User: The target is a DUF3783 domain-containing protein from Erysipelotrichales, possibly just one domain of it, and the binder is a nanobody.

Target: MKETLLLYHVADDVQKDIKNIAEQLHIQIQYLDESQLHETMGHILNIDGFEKSEVQNISGDFQQEFVFFAGMSDKQLDIILQLFRMQGIPKIPYKAMLTEHNVHYKFYQLYLSVADEYQQMSQINN

Starting nanobody: QVQLVETGGGLVQPGGSLRLSCTASGFTFGIPFMTWYRQAPGKQRELVAVIFAGTGSTNYTDSVRGRFTISRDNTKNMVYLQMNSLKPEDTAVYYCNVGFSDSWGQGTQVTVSS

Computed backbone of the complex, before any changes:
Amino acid sequence: MKETLLLYHVADDVQKDIKNIAEQLHIQIQYLDESQLHETMGHILNIDGFEKSEVQNISGDFQQEFVFFAGMSDKQLDIILQLFRMQGIPKIPYKAMLTEHNVHYKFYQLYLSVADEYQQMSQINN
Amino acid sequence: QVQLVETGGGLVQPGGSLRLSCTASGFTFGIPFMTWYRQAPGKQRELVAVIFAGTGSTNYTDSVRGRFTISRDNTKNMVYLQMNSLKPEDTAVYYCNVGFSDSWGQGTQVTVSS
């Protein structure tokens, strides 16, 4: 699939910088908001076999910036993150890449999983 | 299939200069960006410099900013890295790459030692 960045609640100035890099790298950008929290990642990415989910109100705190990387290898992701750093883009703690497993997750489930993982890693690195 | 050949490395004293060259071939589409990496013994390969083909803009990792200059020759598919004011911590094997290529050349050794 085409290399794609999904951006959720990324600050306007950071979003502009990411867009500039993505355009030069020929990477597609999609923007997410709270209305998609109940959708599977596969549906959000328009992958065949992932139907639209029934509308569901998702309660909780989903205000943090989140970036999702699809259609990329681990090597490509490493290059993209290094380019972000070189361009002065701040580290975005909530991020994940598409896998054969998380394609089935609803965005809110993925968000909470990434948030929990980040919290555990912060406790270890402190 | 992308093929990359790095040249221009060598032994140099601190404060010296080297110019690295990279020949890229075997690609069928325009290259969106070109890069130089380096890998010191026991360390991961790190991105050092980038030049974007569309805008011609460049950027560098902080440790080399102001000392290294990436450039390209659009007519010959050549990428260069001018390295000035070299320090012992610049000692590494230097690799070029183009876009998201999975292919790597042999690299060129740069050794900065008094």
């Amino acid at each position: 699939m085409k290399e794609t960045l999904l951006l959720y609640h990324v600050a306007d100035d950071v979003q502009k910088d990411i867009k500039n890099i993505a355009e030069q790298l020929h990477i597609q950008i999609q923007y997410l908001d709270e209305s998609q929290l109940h959708e599977t990642m596969g549906h959000i990415l328009n992958i065949d076999g992932f139907e639209k989910s029934e509308v569901q109100n998702i309660s909780g705190d989903f205000q943090q910036e989140f970036v999702f990387f699809a259609g990329m290898s681990d090597k490509q992701l490493d290059i993209i993150l290094q380019l972000f750093r070189m361009q002065g883009i701040p580290k975005i703690p909530y991020k994940a890449m598409l896998t054969e497993h998380n394609v089935h997750y609803k965005f809110y489930q993925l968000y909470l999983s990434v948030a929990d993982e980040y919290q555990q890693m912060s406790q270890i690195n402190n | 299939q992308v093929q990359l050949v790095e040249t221009g490395g060598g032994l140099v004293q601190p404060g010296g200069s080297l110019r690295l060259s990279c020949t890229a071939s075997g690609f069928t589409f325009g290259i969106p960006f070109m890069t130089w990496y380096r890998q010191a013994p026991g360390k991961q390969r790190e991105l050092v410099a980038v030049i974007f083909a569309g805008t011609g803009s460049t950027n560098y990792t902080d440790s080399v900013r102001g000392r290294f200059t990436i450039s390209r020759d659009n007519t010959k598919n050549m990428v260069y890295l001018q390295m000035n004011s070299l320090k012992p911590e610049d000692t590494a094997v230097y690799y070029c790459n183009v876009g998201f290529s999975d292919s790597w050349g042999q690299g060129t050794q740069v050794t900065v030692s008094s």

Where is the site?

Advisor: It covers the target's helical residues I21, Q24, L25, K75, Q76, I79, I80, Q82, L83, M86 and Q87, plus H26 in a loop. Numbering runs sequentially along each chain, without an antibody scheme. Nothing here is measured: structures and outcomes alike are computed. Each variant is built on the best design so far, the incumbent, and compared with it.

User: Do F100P and D102I together improve affinity?

Advisor: No, predicted affinity drops sharply. In the binder's CDR3, F100 packs against the target's Q76, I79 and I80, while D102 grazes K75. The variant has no reliable pose, perhaps because proline removes the aromatic ring and constrains the loop.

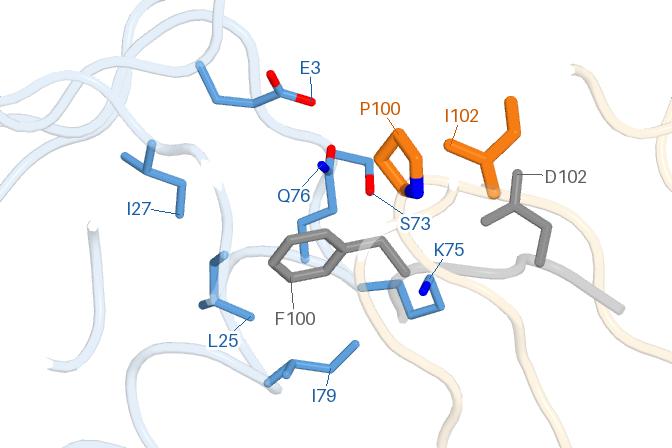
F100P and D102I near the target's K75, Q76 and I79, with old side chains gray, new ones orange and target residues blue. Each close-up shows one of several predicted models, with close polar atoms joined by dashes; the text goes by what most predictions agree on, which may be fewer bonds.

User: Does binding go down with F33Y and F100L?

Advisor: Yes, predicted binding goes down, and the pose becomes uncertain. The binder's F33, in CDR1, rests on the target's L25 and I79. Tyrosine may bring a hydroxyl into greasy surroundings, while leucine offers less surface at 100.

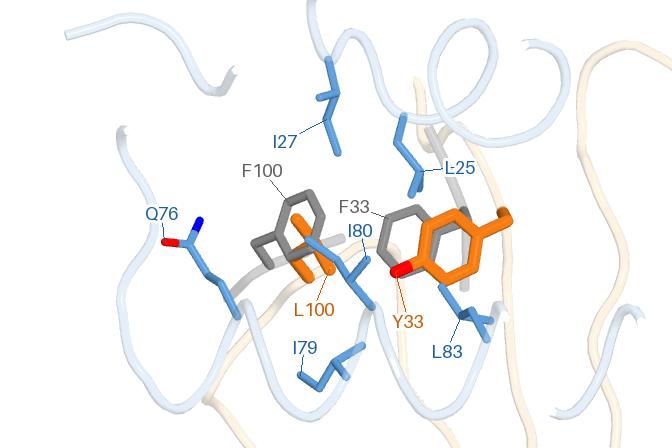
F33Y and F100L near the target's L25, I79 and I80.

User: How does the variant with S57I and F100L compare?

Advisor: It is predicted to bind much more weakly, with no dependable placement. The binder's S57, in CDR2, only brushes the target's Q24. Losing the F100 ring is a plausible cause, though the bulkier isoleucine may contribute.

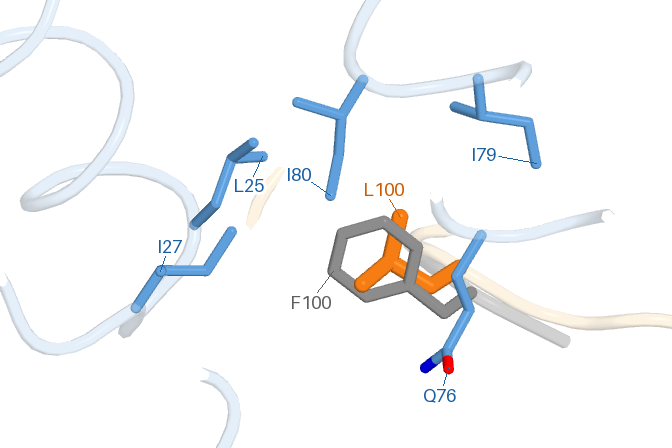
F100L near the target's Q76, I79 and I80.

User: Do F52S and T55S push affinity up or down?

Advisor: Down, in the prediction. In CDR2, F52 lies against the target's Q24 and L25, and T55 hydrogen-bonds to Q24. The variant lacks a trustworthy pose. Serine retains threonine's hydroxyl but cannot replace a ring, so F52S is the likelier cause.

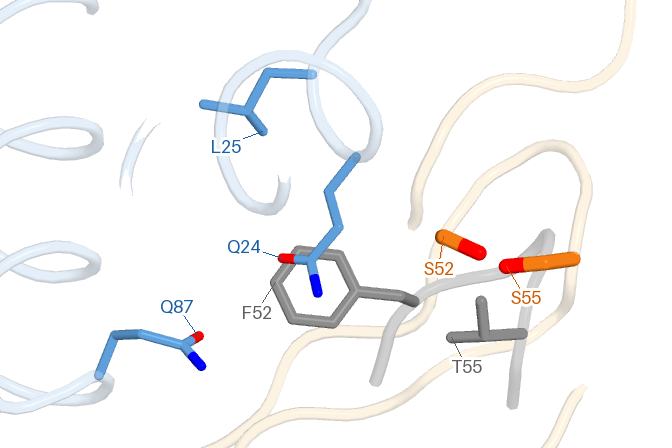
F52S and T55S near the target's Q24 and L25.

User: Does F100M alone improve affinity?

Advisor: No, computed affinity drops, and the pose is unresolved. Methionine is hydrophobic too, so the target's Q76, I79 and I80 seem to prefer a flat, rigid ring to a flexible chain.

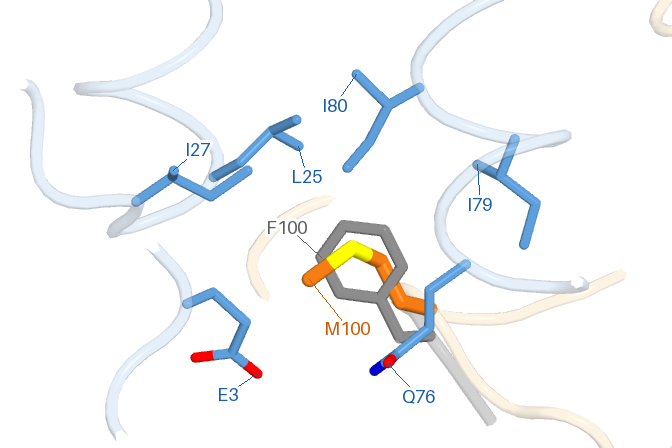
F100M near the target's Q76, I79 and I80.

User: Does binding fall after F33V and V50Q?

Advisor: Yes, predicted binding falls steeply, with no convincing pose. Valine shortens the side chain that meets the target's L25 and I79. Glutamine puts a polar amide where V50, in CDR2, packs against L83 and M86. Either could disrupt the hydrophobic contact.

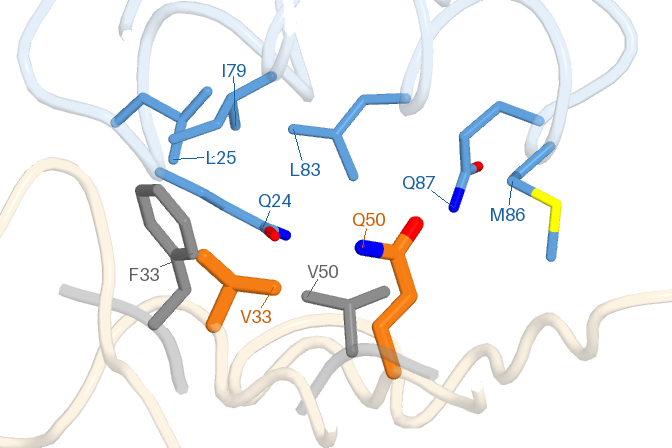
F33V and V50Q near the target's L25, I79, L83 and M86.

User: Describe the variant with V50Y and N59D.

Advisor: Its predicted binding is far weaker than the incumbent's, and its placement is uncertain. The binder's N59, in CDR2, packs against the target's M86 and hydrogen-bonds to that residue's backbone and to Q87. Aspartate cannot donate such bonds, and tyrosine may crowd the space valine fills.

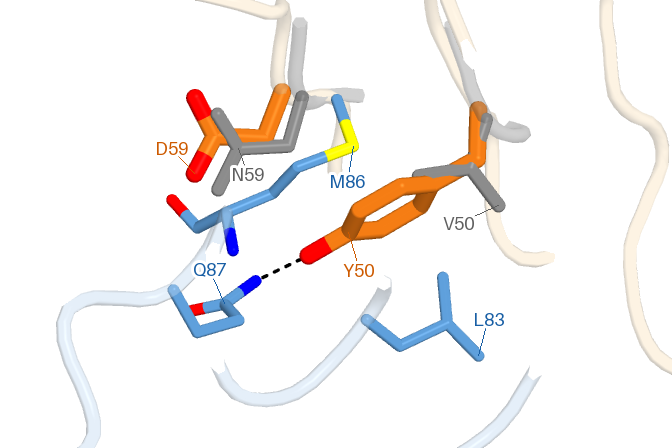
V50Y and N59D near the target's L83, M86 and Q87.

User: Which way does F33N move affinity?

Advisor: Far down, by prediction, leaving no reliable pose. This lone change suggests that the target's L25 and I79 need a hydrophobic partner, which a small amide cannot provide.

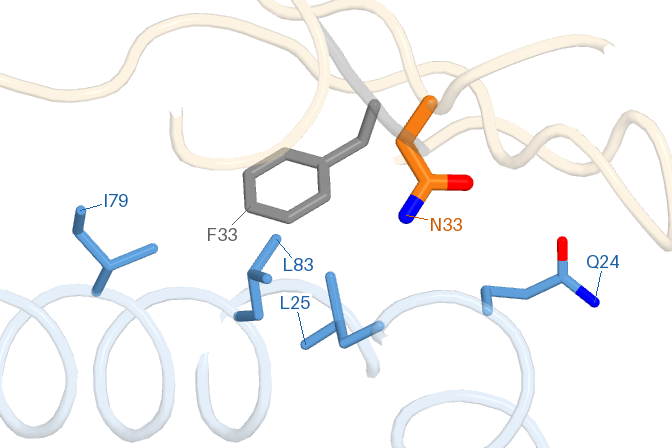
F33N near the target's L25 and I79.

User: Is affinity improved by F100S and D102Y?

Advisor: No, predicted affinity plunges, and no clear pose emerges. Serine probably leaves the target's I79 and I80 uncovered, and a ring at 102, previously a marginal position beside K75, does not appear to compensate.

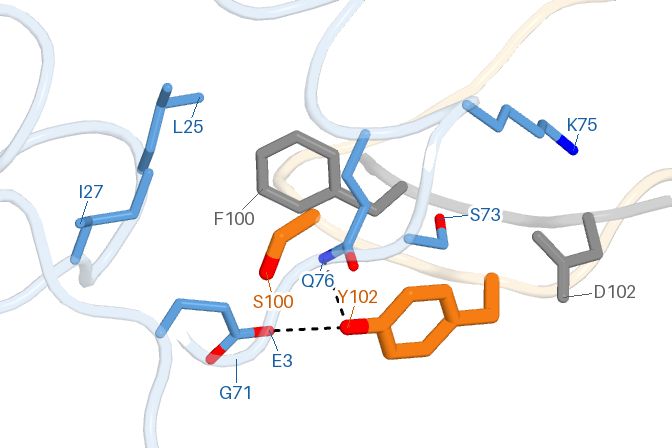
F100S and D102Y near the target's K75 and Q76.

User: Do P32F and F52L lower binding?

Advisor: Yes, modelled binding is much lower, without a credible pose. P32, in CDR1, only skims the target's Q24 and H26. Phenylalanine there might crowd them or reshape the loop, while leucine at 52 gives up the ring against Q24 and L25.

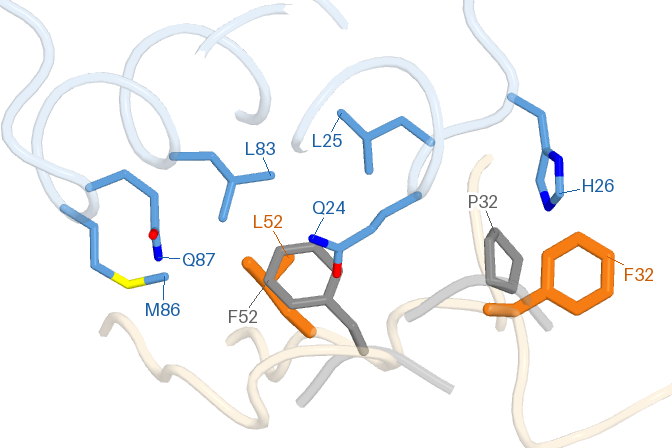
P32F and F52L near the target's Q24, L25 and H26.

User: How does the variant with G30R and P32D bind?

Advisor: More tightly than the incumbent, in the prediction, so both changes carry forward. G30, in CDR1, has no lasting target contact, whereas R30 packs against the target's H26 and hydrogen-bonds to it. D32 also hydrogen-bonds to H26. Histidine can both donate and accept such bonds, which may suit these polar partners, but their separate contributions are unknown.

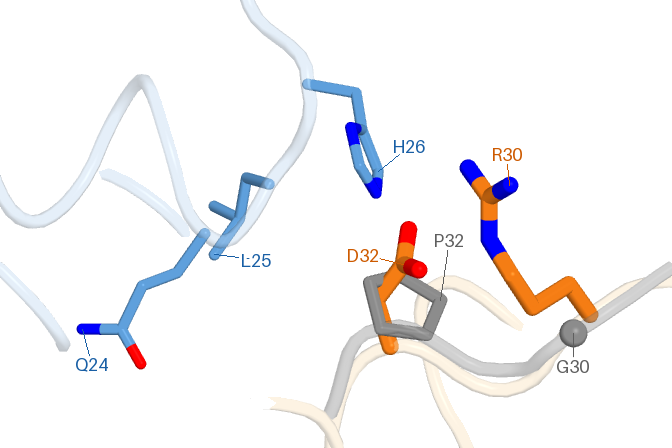
G30R and P32D near the target's Q24, L25 and H26.

User: Do R30W and D102N send affinity up or down?

Advisor: Sharply down, as computed, and the pose is uncertain. In this incumbent, D102 packs against the target's K75 and forms a salt bridge with it. Asparagine removes that charge, while tryptophan replaces the arginine bonded to H26. Either loss could matter.

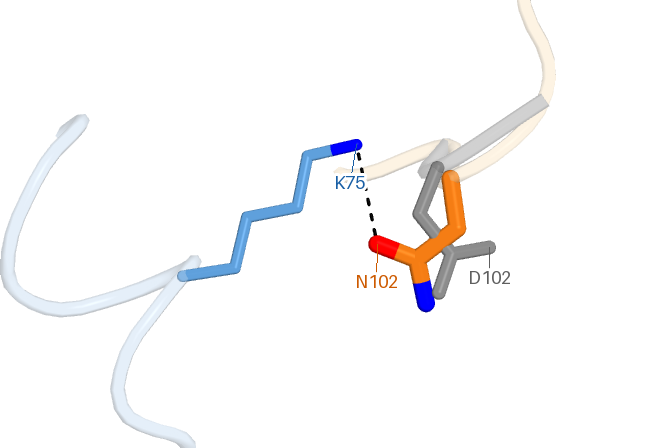
D102N near the target's K75.

User: Do T55N and D102S improve affinity?

Advisor: Yes, predicted affinity improves, and this becomes the incumbent. Where T55 hydrogen-bonds to the target's Q24, N55 packs against it and makes a backbone hydrogen bond. S102 only grazes K75, so the salt bridge appears dispensable. The binder's D32 and F33 gain packing against L25 and L83 respectively, while framework L47 loses its backbone hydrogen bond to Q82. Neither change can be credited alone.

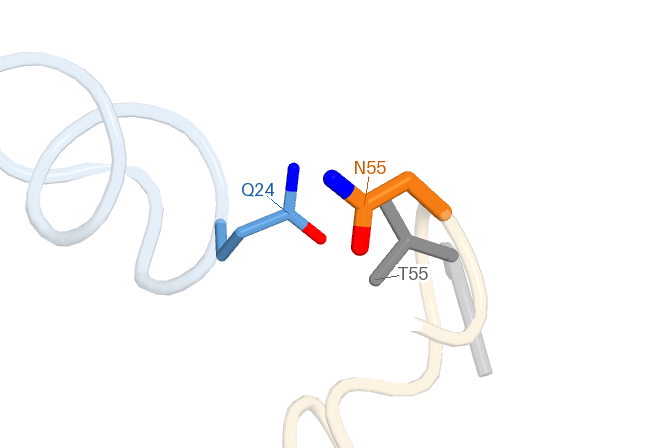
T55N near the target's Q24.

User: Does binding decline with R30Y and N55R?

Advisor: Yes, predicted binding declines greatly. Y30 makes no steady contact, giving up the target's H26. R55, perhaps too long, leaves Q24 and merely brushes N20 and E23. The binder's D32 also loses L25. New contacts from its L47 to L83 and its S57 to Q24 do not seem to compensate.

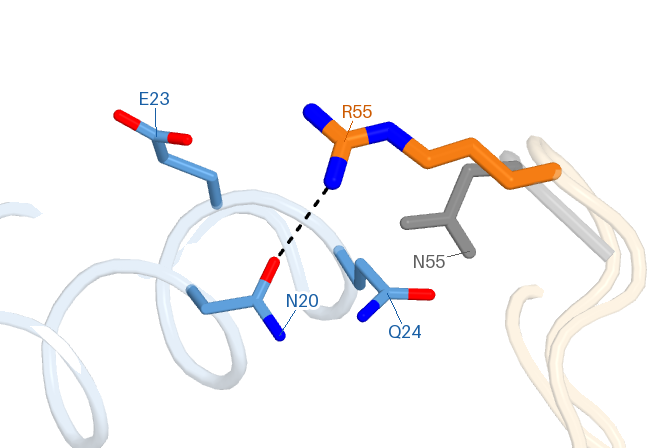
N55R near the target's N20, E23 and Q24.

User: How does the F52Y variant compare with the incumbent?

Advisor: It is predicted to bind more tightly and takes over as incumbent. Y52 keeps the ring against the target's Q24 and L25, while the binder's L47 regains its backbone hydrogen bond to Q82 and packs against L83. The hydroxyl shows no bond of its own, so the benefit may come from subtly better seating.

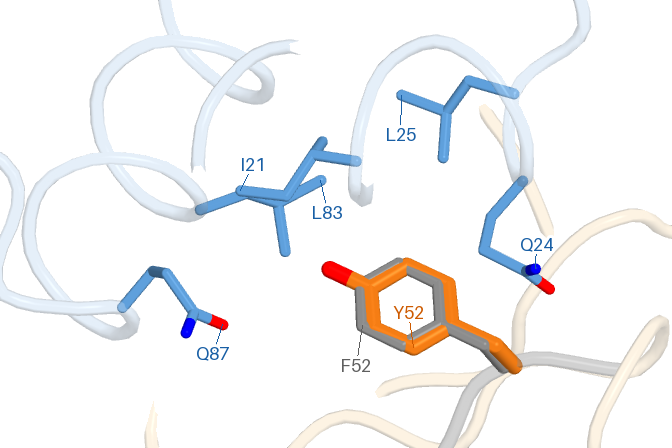
F52Y near the target's I21, Q24, L25 and Q87.

User: Up or down for F33W and Y52N?

Advisor: Far down in predicted affinity, with no trustworthy pose. Tryptophan may be too large where F33 meets the target's L25, I79 and L83, and asparagine removes the ring against Q24 and L25.

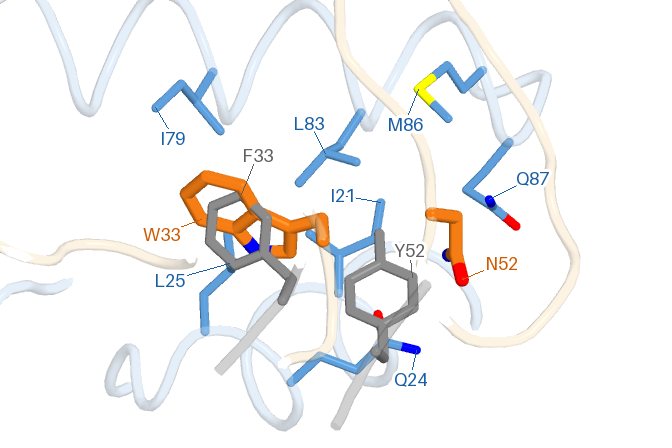
F33W and Y52N near the target's Q24, L25, I79 and L83.

User: Do N59S and F100Y raise affinity?

Advisor: No, predicted affinity is about steady, and the incumbent stays. S59 keeps the packing and hydrogen bond with the target's M86 but loses Q87. Y100 retains Q76, I79 and I80, though not L25, which F100 now reaches. The binder's L47 loses its Q82 bond and L83 packing. Preserving the ring may explain why the pair is tolerated.

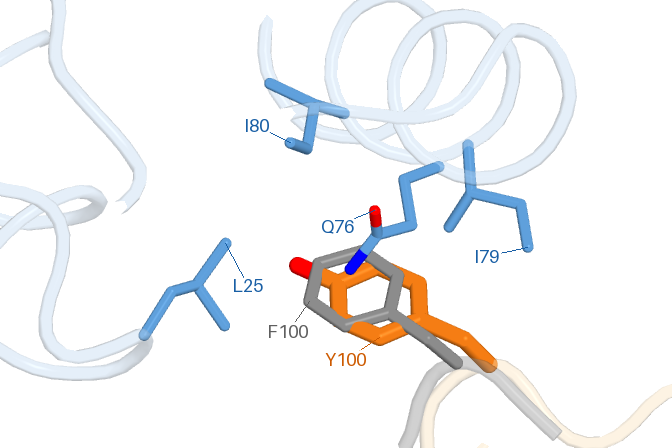
F100Y near the target's L25, Q76, I79 and I80.

User: Does binding go down with R30N and F100M?

Advisor: Yes, modelled binding goes down. N30, shorter than arginine, loses the target's H26. M100 touches the same residues as F100, so the lost H26 contact is a likely cause, though methionine also fares worse on its own in the starting design.

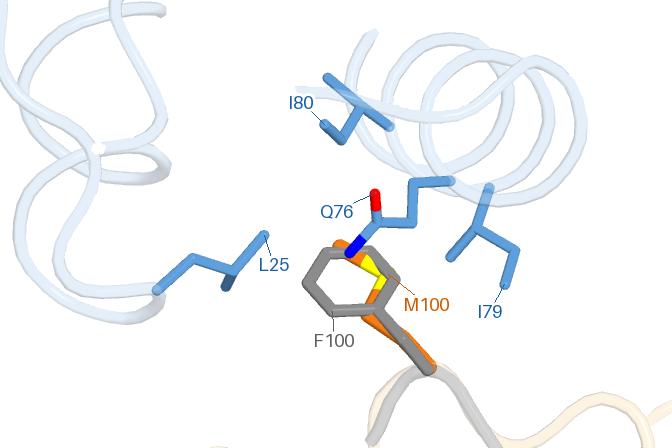
F100M near the target's L25, Q76, I79 and I80.

User: How does the F100H variant bind?

Advisor: Much more weakly than the incumbent, according to the prediction. H100 keeps only the target's Q76, losing L25, I79 and I80, and the pose shifts. A smaller, polar ring seems insufficient for this hydrophobic patch.

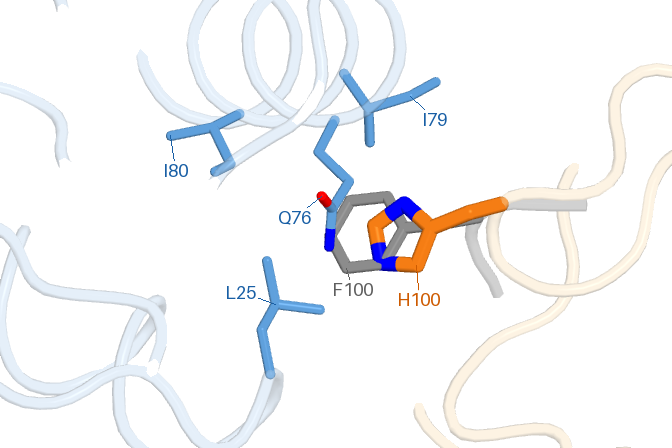
F100H near the target's L25, Q76, I79 and I80.

User: Which design is best overall?

Advisor: The one carrying G30R, P32D, F52Y, T55N and D102S. It is predicted to bind far better than the start, with a confidently modelled interface.

Final nanobody: QVQLVETGGGLVQPGGSLRLSCTASGFTFRIDFMTWYRQAPGKQRELVAVIYAGNGSTNYTDSVRGRFTISRDNTKNMVYLQMNSLKPEDTAVYYCNVGFSSSWGQGTQVTVSS

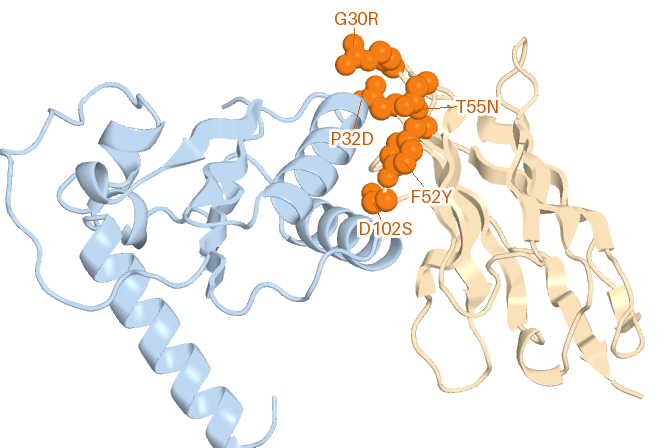
The whole final complex, with the target pale blue, the binder pale orange and the side chains that differ from the start as orange spheres.

User: What does this target want from a binder?

Advisor: The predictions favor hydrophobic cover for the target's L25, I79, I80, L83 and M86. On the binder, that means phenylalanine at 33 and 100, tyrosine at 52, and aliphatic L47 and V50. Tyrosine at 100 is tolerated, at least alongside N59S.

Around that core, they favor hydrogen-bonding partners: the binder's R30 and D32 for the target's H26, N55 for Q24, N59 for M86 and Q87, and framework R65 for the M86 backbone. A salt bridge to K75 appears optional.

They disfavor methionine or histidine at the binder's position 100 and asparagine at 33. Removing the ring at 52, enlarging 33, replacing R30 or V50, and placing arginine at 55 also look unfavorable, although that evidence comes only from paired changes.